# Designing a nanobody against a bacterial ArsR-type protein

The target is a bacterial HTH arsR-type domain-containing protein.

Target sequence: MEVKVSSSPFGGRTRTRALLALRLLGESYPRELARLLEAPLSGVQKALASLERDGLVAARSLGRTRVFRIEPRYFAFDALQRFLERLAEPEADLRARVAALRRRPRRTGKPL

Starting nanobody, numbered sequentially rather than by an antibody scheme: QVQLQESGGGLVQAGDSLRLSCAASGRTSSIGATGWFRQAPGKEREFVAGIERILGITHYADFVKGRFTISRDNVKNTVYLQMNSLKPEDTAVYYCAAMIFNYPPDRPEYYDYWGQGTQVTVSS

In silico complex, binder last:
């Protein structure tokens, strides 16, 4: 029996790429993720809502915006973080786009 | 659970170099970023440098002025602080710290795990 590695192990491409982006960024909001992933905002919002229902991401409110991060209470959080790190290794474009974002001055804000 | 152990501190002369190491053990894949802080007697703990685990993006306090370099080896789960051109005012206890998420690196309250510290003393 042959075992094949899926490029979207979390169901959909947008779901998987949203998790990869959050692993790299720490936290983010839907419009930023949509720009970063070059994906429709509605698709990103749908993916994040689905990931939240599955307990893989957590949200908090920051003004009128919901900010997301990988759920630290996920029972296999360390394993998930390690897997996402490995899955992100070949994502050269995504990694470059995150690095470019980091070089800009960050606004003052408290984490969750 | 993550445990951090600093090493490489000591007594040196002004102008010398030292390399500090921070070895992480436990659930190290949970780490988002690692930083170095320092505290001189009677002073507040202050940020020195930080590095993100995956992308290797670095951050430095202004007083570093290119004298210190932070780096990491994710295979060994170790972060290094190369300190060149040391001055007597660099004398402090140096602490390694790790945070789960990549929050702004210069606030000690964002760090979830801390080492015990290593003394660096720079004589004139």
């Amino acid at each position: 029996m042959e075992v094949k590695v899926s490029s979207s192990p979390f169901g959909g491409r947008t779901r998987t790429r949203a998790l990869l982006a959050l692993r790299l960024l720490g936290e983010s909001y839907p419009r930023e993720l949509a720009r970063l992933l070059e994906a429709p905002l509605s698709g990103v919002q749908k993916a994040l809502a689905s990931l939240e229902r599955d307990g893989l991401v957590a949200a908090r409110s920051l003004g009128r915006t919901r900010v997301f991060r990988i759920e630290p209470r996920y029972f296999a959080f360390d394993a998930l973080q390690r897997f996402l790190e490995r899955l992100a290794e070949p994502e050269a474009d995504l990694r470059a786009r995150v690095a470019a974002l980091r070089r800009r001055p960050r606004r003052t804000g408290k984490p969750l | 659970q993550v445990q951090l152990q600093e090493s490489g501190g000591g007594l040196v002369q002004a102008g010398d170099s030292l390399r500090l190491s921070c070895a992480a053990s436990g659930r190290t894949s949970s780490i988002g970023a690692t930083g170095w802080f320092r505290q001189a007697p009677g002073k507040e703990r202050e940020f020195v440098a930080g590095i993100e685990r995956i992308l290797g993006i670095t951050h430095y306090a202004d007083f570093v002025k290119g004298r210190f370099t932070i780096s990491r080896d994710n295979v060994k789960n170790t972060v290094y602080l190369q300190m060149n051109s040391l001055k007597p005012e660099d004398t402090a206890v140096y602490y390694c710290a790790a945070m789960i998420f990549n929050y702004p690196p210069d606030r000690p309250e964002y760090y979830d795990y801390w080492g015990q510290g290593t003394q660096v003393t720079v004589s004139s």

All structures and outcomes here are computed rather than measured, so real binding may differ.

## CDR2 and the aromatic residues of CDR3

What R53N with L55N does is sharply reduce predicted binding relative to the starting design, which remains the current lead. In the binder's CDR2, Arg53 forms a salt bridge with target Glu85, despite lying near the like charge of target Arg23, while Leu55 rests against target Leu24, Arg95 and Val98. Asn53 finds no lasting partner, and Asn55 offers only a hydrogen bond to the target's Leu24 backbone. That is probably poor compensation for a charge pair and a nonpolar contact.

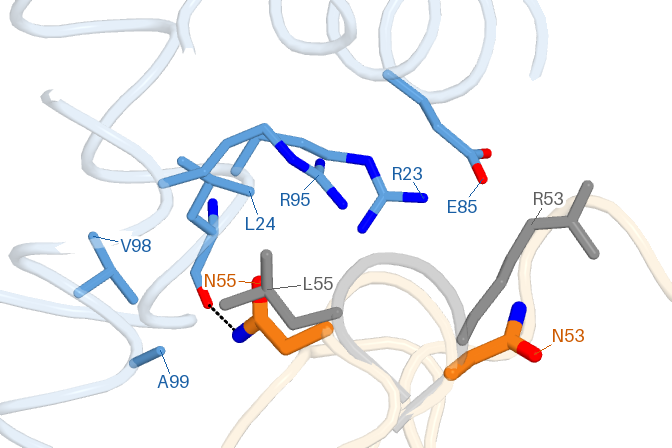
L55N and R53N near target Arg23, Leu24, Glu85, Arg95 and Val98, with old side chains gray, new ones orange and target residues blue. In every panel, a dashed line is a polar contact in that particular model; the description keeps to bonds found in a majority of the models.

Next come R53S and F101S, and the predicted call is much weaker binding. Binder Phe101, in CDR3, lies against target Gly26, Arg69, Pro72 and Phe77. Serine can neither cover that surface nor reproduce the Arg53 salt bridge. The variant has no reliable docked structure, so these explanations rest on the old contacts alone.

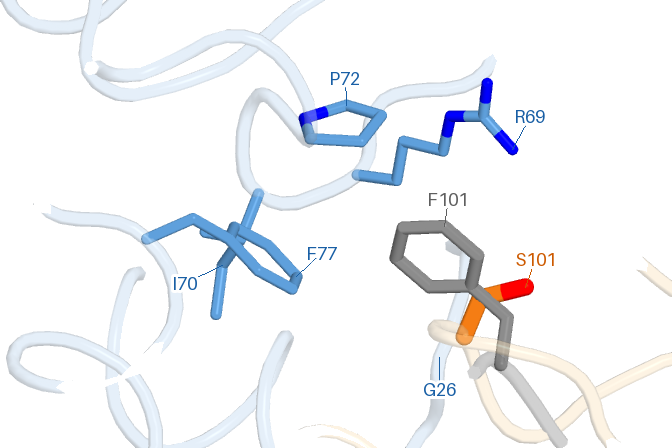
F101S beside target Gly26, Arg69, Ile70, Pro72 and Phe77.

Y103K with E109Q places the modelled variant far below the current lead. Binder Tyr103 touches target Glu27 and Pro111 and hydrogen-bonds to target Arg69, whereas binder Glu109 has no persistent partner. No dependable binding mode emerges. Lysine removes the ring and would bring positive charge toward an arginine, and both replacements make CDR3 more positive, which may suit this basic target poorly.

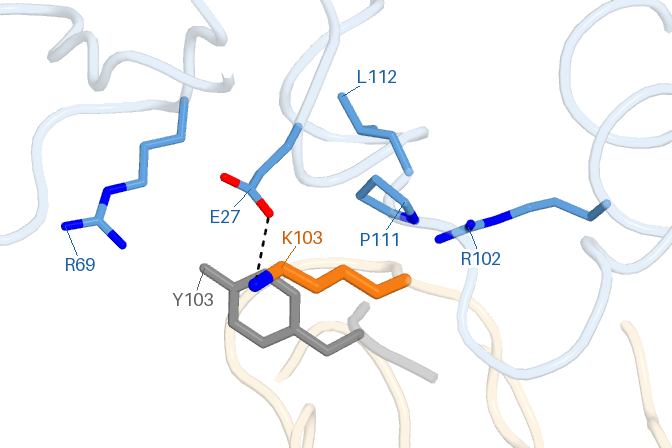
Y103K with target Glu27, Arg69, Arg102, Pro111 and Leu112.

The effect of R27V with R107S is to leave predicted binding about as it was, and neither is kept. In CDR1, valine leans on target Asp78 as the binder's Arg27 did, and position 107 in CDR3 makes no regular contact with either side chain. The backbones of binder Ser29 and Ser30 lose their hydrogen bonds to Asp78 at no evident net cost. Neither arginine appears essential here.

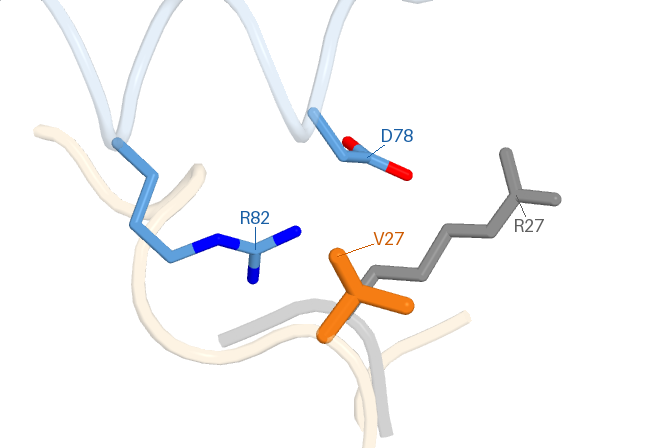
R27V next to target Asp78 and Arg82.

For R53Q with L55V, the prediction is a large loss of binding. Glutamine is long and polar, but lacks the charge that pairs binder Arg53 with target Glu85. Valine stays nonpolar but may be too short to span target Leu24, Arg95 and Val98. The variant cannot be placed with confidence, and the two effects cannot be separated.

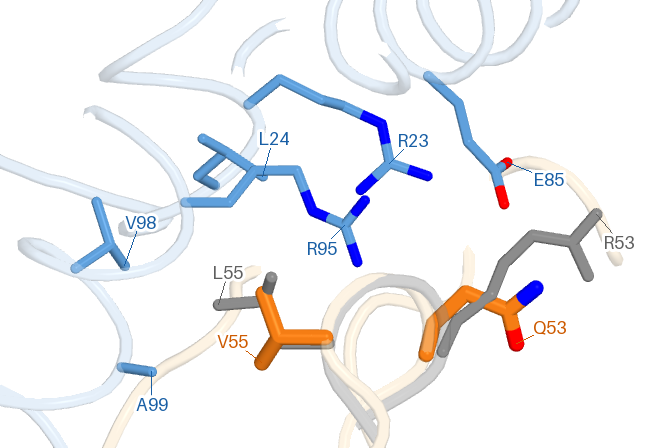
L55V and R53Q among target Arg23, Leu24, Glu85, Arg95, Val98 and Ala99.

The variant carrying E52W and F101S falls far behind the current lead in predicted binding. Binder Glu52, in CDR2, makes a salt bridge with target Arg102, which the bulky, neutral tryptophan cannot form. Serine again strips away the ring that meets target Pro72 and Phe77. Either loss could explain why no trustworthy complex results.

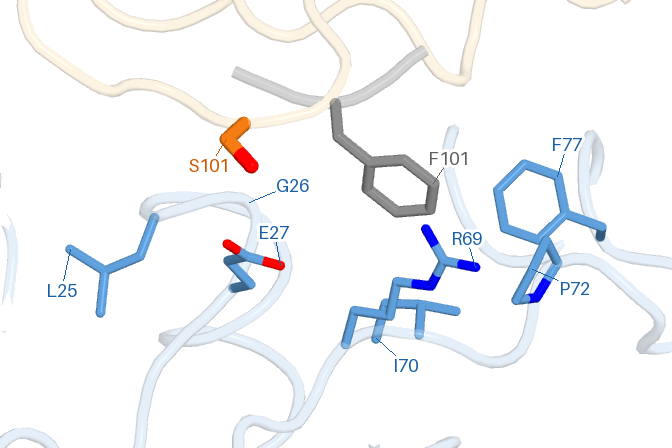
F101S with target Leu25, Gly26, Glu27, Arg69, Ile70, Pro72 and Phe77.

## Around target Phe77 and Asp78

I100V and Y110L together raise predicted binding, and this variant becomes the current lead. Both lie in the binder's CDR3. Val100 keeps the contact that isoleucine made with target Phe77, so a smaller branched side chain seems sufficient. Leu110 gives up the tyrosine's contact with target Pro111, and binder Ser29 loses its backbone hydrogen bond to target Asp78. These contact changes do not explain the gain.

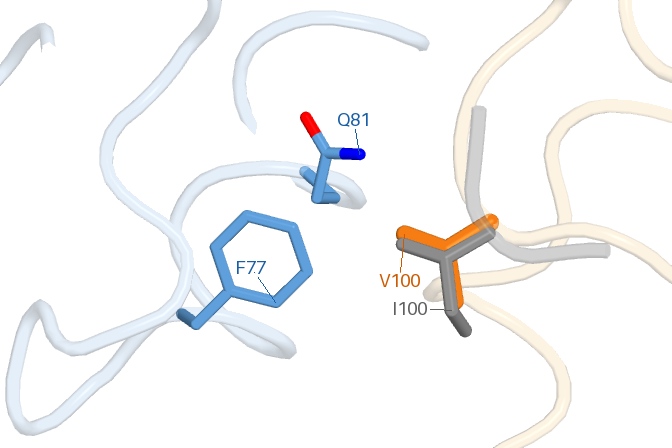
I100V beside target Phe77 and Gln81.

With S30D and F101V, the expected result is much poorer binding. Binder Ser30 sits against target Phe77 and Asp78, with its backbone hydrogen-bonded to the latter, so aspartate would put one negative charge beside another. Valine, meanwhile, lacks the broad face that binder Phe101 presents to target Gly26, Arg69, Ile70, Pro72 and Phe77. The variant's position on the target is uncertain, leaving both explanations open.

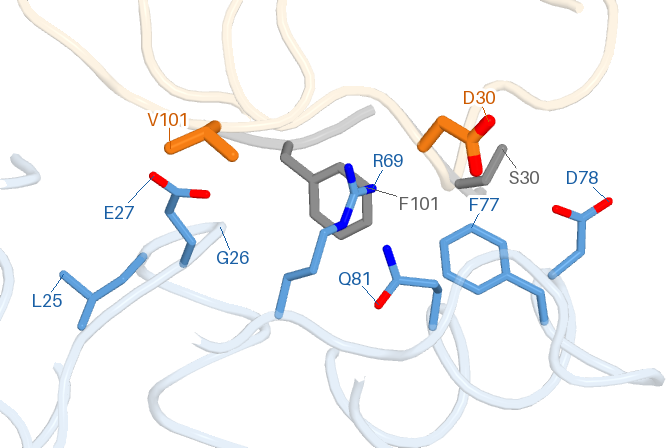
F101V and S30D near target Gly26, Arg69, Phe77, Asp78 and Gln81.

Modelling puts I54Y with F101Y well below the current lead. Binder Ile54, in CDR2, nestles among target Arg23, Leu24 and Glu85, where tyrosine may be too bulky. At binder position 101, tyrosine adds only a hydroxyl, but a buried hydroxyl needs both room and a polar partner. No convincing arrangement appears, so keeping an aromatic ring there does not by itself secure the predicted complex.

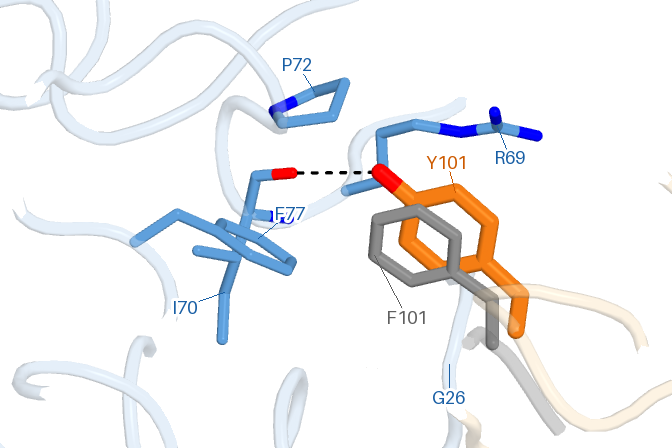
F101Y against target Gly26, Arg69, Ile70, Pro72 and Phe77.

What R27S and N102G do is greatly weaken predicted binding. Binder Ser27 hydrogen-bonds to target Asp78, where arginine only rested against it. In CDR3, binder Asn102 bonded to the backbone of target Leu24, whereas glycine merely grazes target Gly26. Its neighbours also suffer: binder Phe101 leaves target Phe77, and binder Tyr103 trades target Glu27 for Arg102. Since position 27 tolerated valine, a loosened CDR3 is a plausible cause, though not an isolated one.

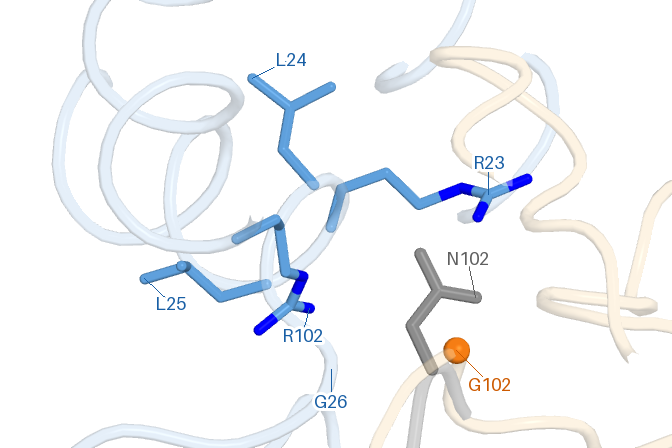
N102G with target Arg23, Leu24, Leu25, Gly26 and Arg102.

## The Ala99 helix and the target's C-terminal tail

Turning to L55F and R107F, the predicted call is a steep drop in binding. Binder Phe55 keeps target Arg95 and Val98 and reaches Ala99, but loses Leu24. Binder Phe107 spreads over Arg106, Gly109, Lys110 and Pro111 in the target's tail, replacing the hydrogen bond that arginine makes to the Lys110 backbone in the current lead. Binder Ser29 and Ile54 both lose contact with target Arg23. The added surface apparently does not make up for a poorer fit around target Arg23 and Leu24.

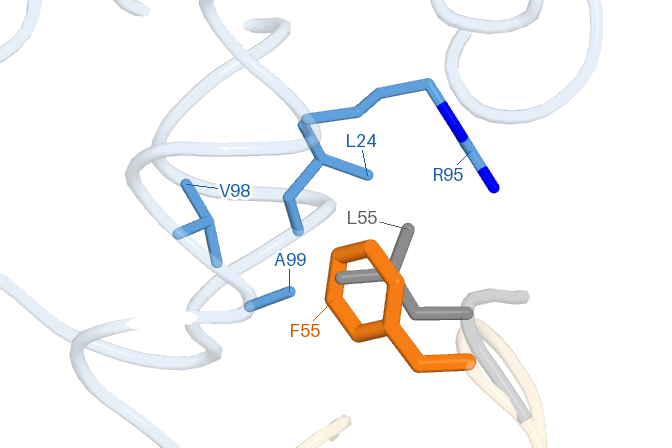
L55F among target Leu24, Arg95, Val98 and Ala99.

I57L with Y103A ranks far beneath the current lead in the predictions. Binder Ile57, in CDR2, lies along the target helix at Ala99 and Arg102, and leucine changes its branching but not its size. Alanine is the more drastic replacement, removing the ring that meets target Glu27 and the hydroxyl that bonds to target Arg69. That makes it the likelier cause, although the docking is too uncertain to tell.

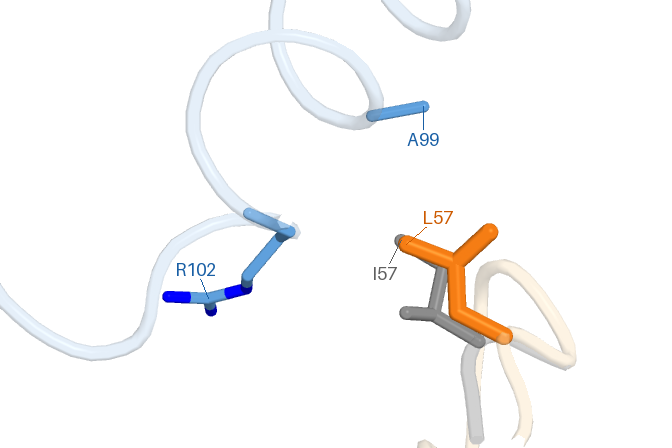
I57L beside target Ala99 and Arg102.

N102Q and P104Y act to cut predicted binding severely. Binder Gln102 loses the asparagine's hydrogen bond to the target's Leu24 backbone and only brushes target Glu27. Where binder Pro104 touched target Leu112, tyrosine lies against target Arg102 and Arg106 and hydrogen-bonds to the latter. The nanobody settles differently, and its Ser29 lets go of target Arg23 and Arg82. The larger CDR3 side chains may gain local contacts at the expense of the overall fit.

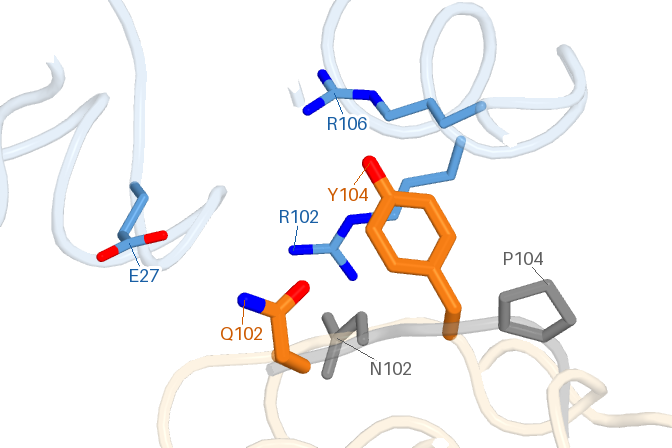
P104Y and N102Q near target Glu27, Arg102 and Arg106, with the old binder overlaid on the new pose.

## The CDR1 backbone and target Arg102

For S29G with L110Y, the prediction is stronger binding, and both pass into the current lead. Binder Gly29 gives up serine's contact with target Arg82, but its backbone keeps the hydrogen bond to target Arg23 and regains the one to Asp78. Having no side chain may let the loop approach more closely. The restored binder Tyr110 meets target Pro111 again and bonds to the target's Gly109 backbone. Either replacement could contribute, and I100V now stands without its original partner.

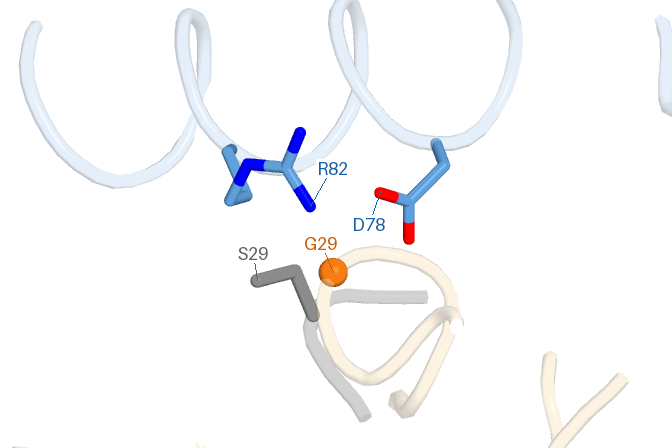
S29G next to target Asp78 and Arg82.

The computed comparison sets I31L with E52I far below the current lead. The backbone of binder Ile31 hydrogen-bonds to target Arg23, a contact that Leu31 does not hold. Binder Ile52 still touches target Arg102 but cannot form the salt bridge. The nanobody shifts, and although new polar contacts appear, its Gly29 loses the bonds to target Arg23 and Asp78. The lost charge pair and the disturbed CDR1 are both plausible causes.

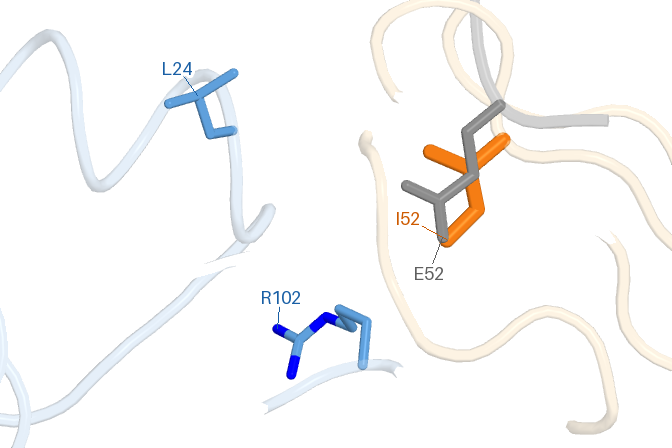
E52I with target Leu24 and Arg102.

What G29R with F101W does is lower predicted binding drastically. Arginine puts a long, positive side chain where binder Gly29 closely approaches target Arg23 and Asp78. Tryptophan may overfill the site that binder Phe101 occupies by target Gly26, Arg69, Pro72 and Phe77. With no credible complex to inspect, crowding remains an inference.

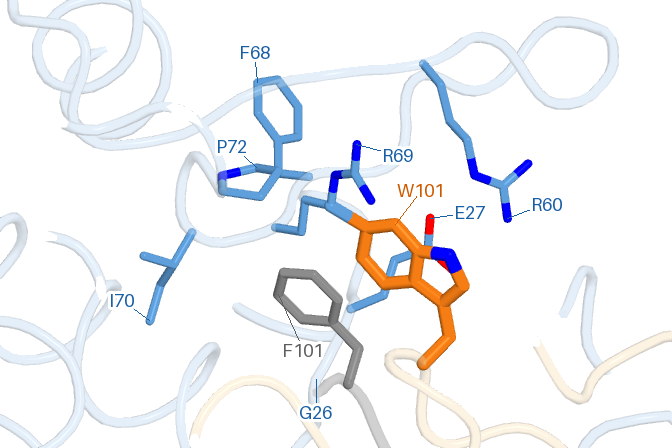
F101W near target Gly26, Glu27, Arg69, Ile70 and Pro72.

Next are E52D and P104N: the predicted call is improved binding, and the current lead takes on both. Binder Asp52 keeps the salt bridge to target Arg102 with a shorter side chain. Binder Asn104 exchanges proline's contact with target Pro111 for target Pro105 and Arg106, hydrogen-bonding to the Arg106 backbone. Binder Leu55 now reaches target Ala99, binder Ile57 reaches target Arg103, and binder His59 bonds to the target's Arg102 backbone. This suggests a closer fit along the helix, though neither replacement can claim it alone. Binder Asn102 loses its bond to target Leu24, so that bond appears dispensable.

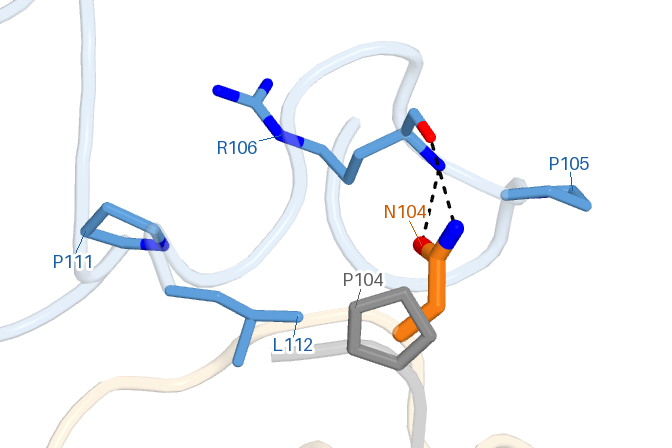
P104N beside target Pro105, Arg106, Pro111 and Leu112.

G29R with Y111F lands far below the current lead in predicted binding, and neither is kept. Binder Tyr111, in CDR3, only skims target Lys110, so losing its hydroxyl looks mild at the interface. Arginine at binder position 29 again accompanies a complex that cannot be modelled reliably. It probably disrupts the backbone bonds to target Arg23 and Asp78, though it is never tested alone.

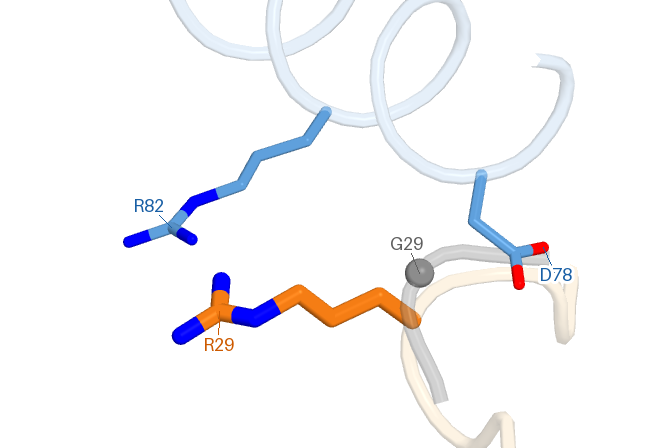
G29R with target Asp78 and Arg82.

## What this target wants from a binder

The best design carries S29G, E52D, I100V and P104N. It is predicted to bind far better than the starting nanobody, with a confidently modelled interface.

Final sequence: QVQLQESGGGLVQAGDSLRLSCAASGRTGSIGATGWFRQAPGKEREFVAGIDRILGITHYADFVKGRFTISRDNVKNTVYLQMNSLKPEDTAVYYCAAMVFNYNPDRPEYYDYWGQGTQVTVSS

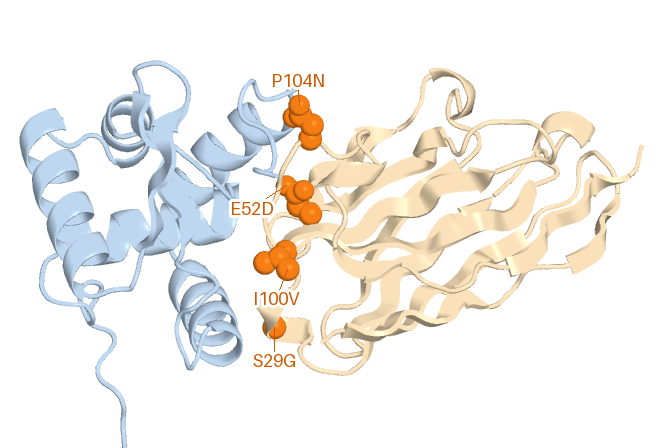
The whole final complex, with the target pale blue, the binder pale orange and side chains that differ from the start as orange spheres.

Because replacements come in pairs, the preferences at individual positions are inferences. In the binder's CDR1, the predictions favor a compact Gly29, Ser30 and Ile31 segment whose backbone can bond to target Arg23 and Asp78. Position 27 appears more forgiving.

In CDR2, they favor an acid at position 52 for target Arg102, and Arg53 for target Glu85. The medium-sized aliphatic side chains of binder Ile54, Leu55 and Ile57 cover target Leu24 and the helix from Arg95 to Arg103.

In CDR3, they favor a small branched residue at position 100 against target Phe77, Phe101 by target Pro72 and Phe77, and Tyr103 by target Glu27 and Arg69. Binder Asn102 ends up against target Arg102, while binder Asn104 and Tyr110 engage the target's tail.

The predictions argue against removing either CDR2 charge, placing arginine at binder position 29 or an acid at 30, and replacing binder Phe101, even with another aromatic residue. They also disfavor bulky additions that gain contact with the target's tail while giving up the hold on its Arg23.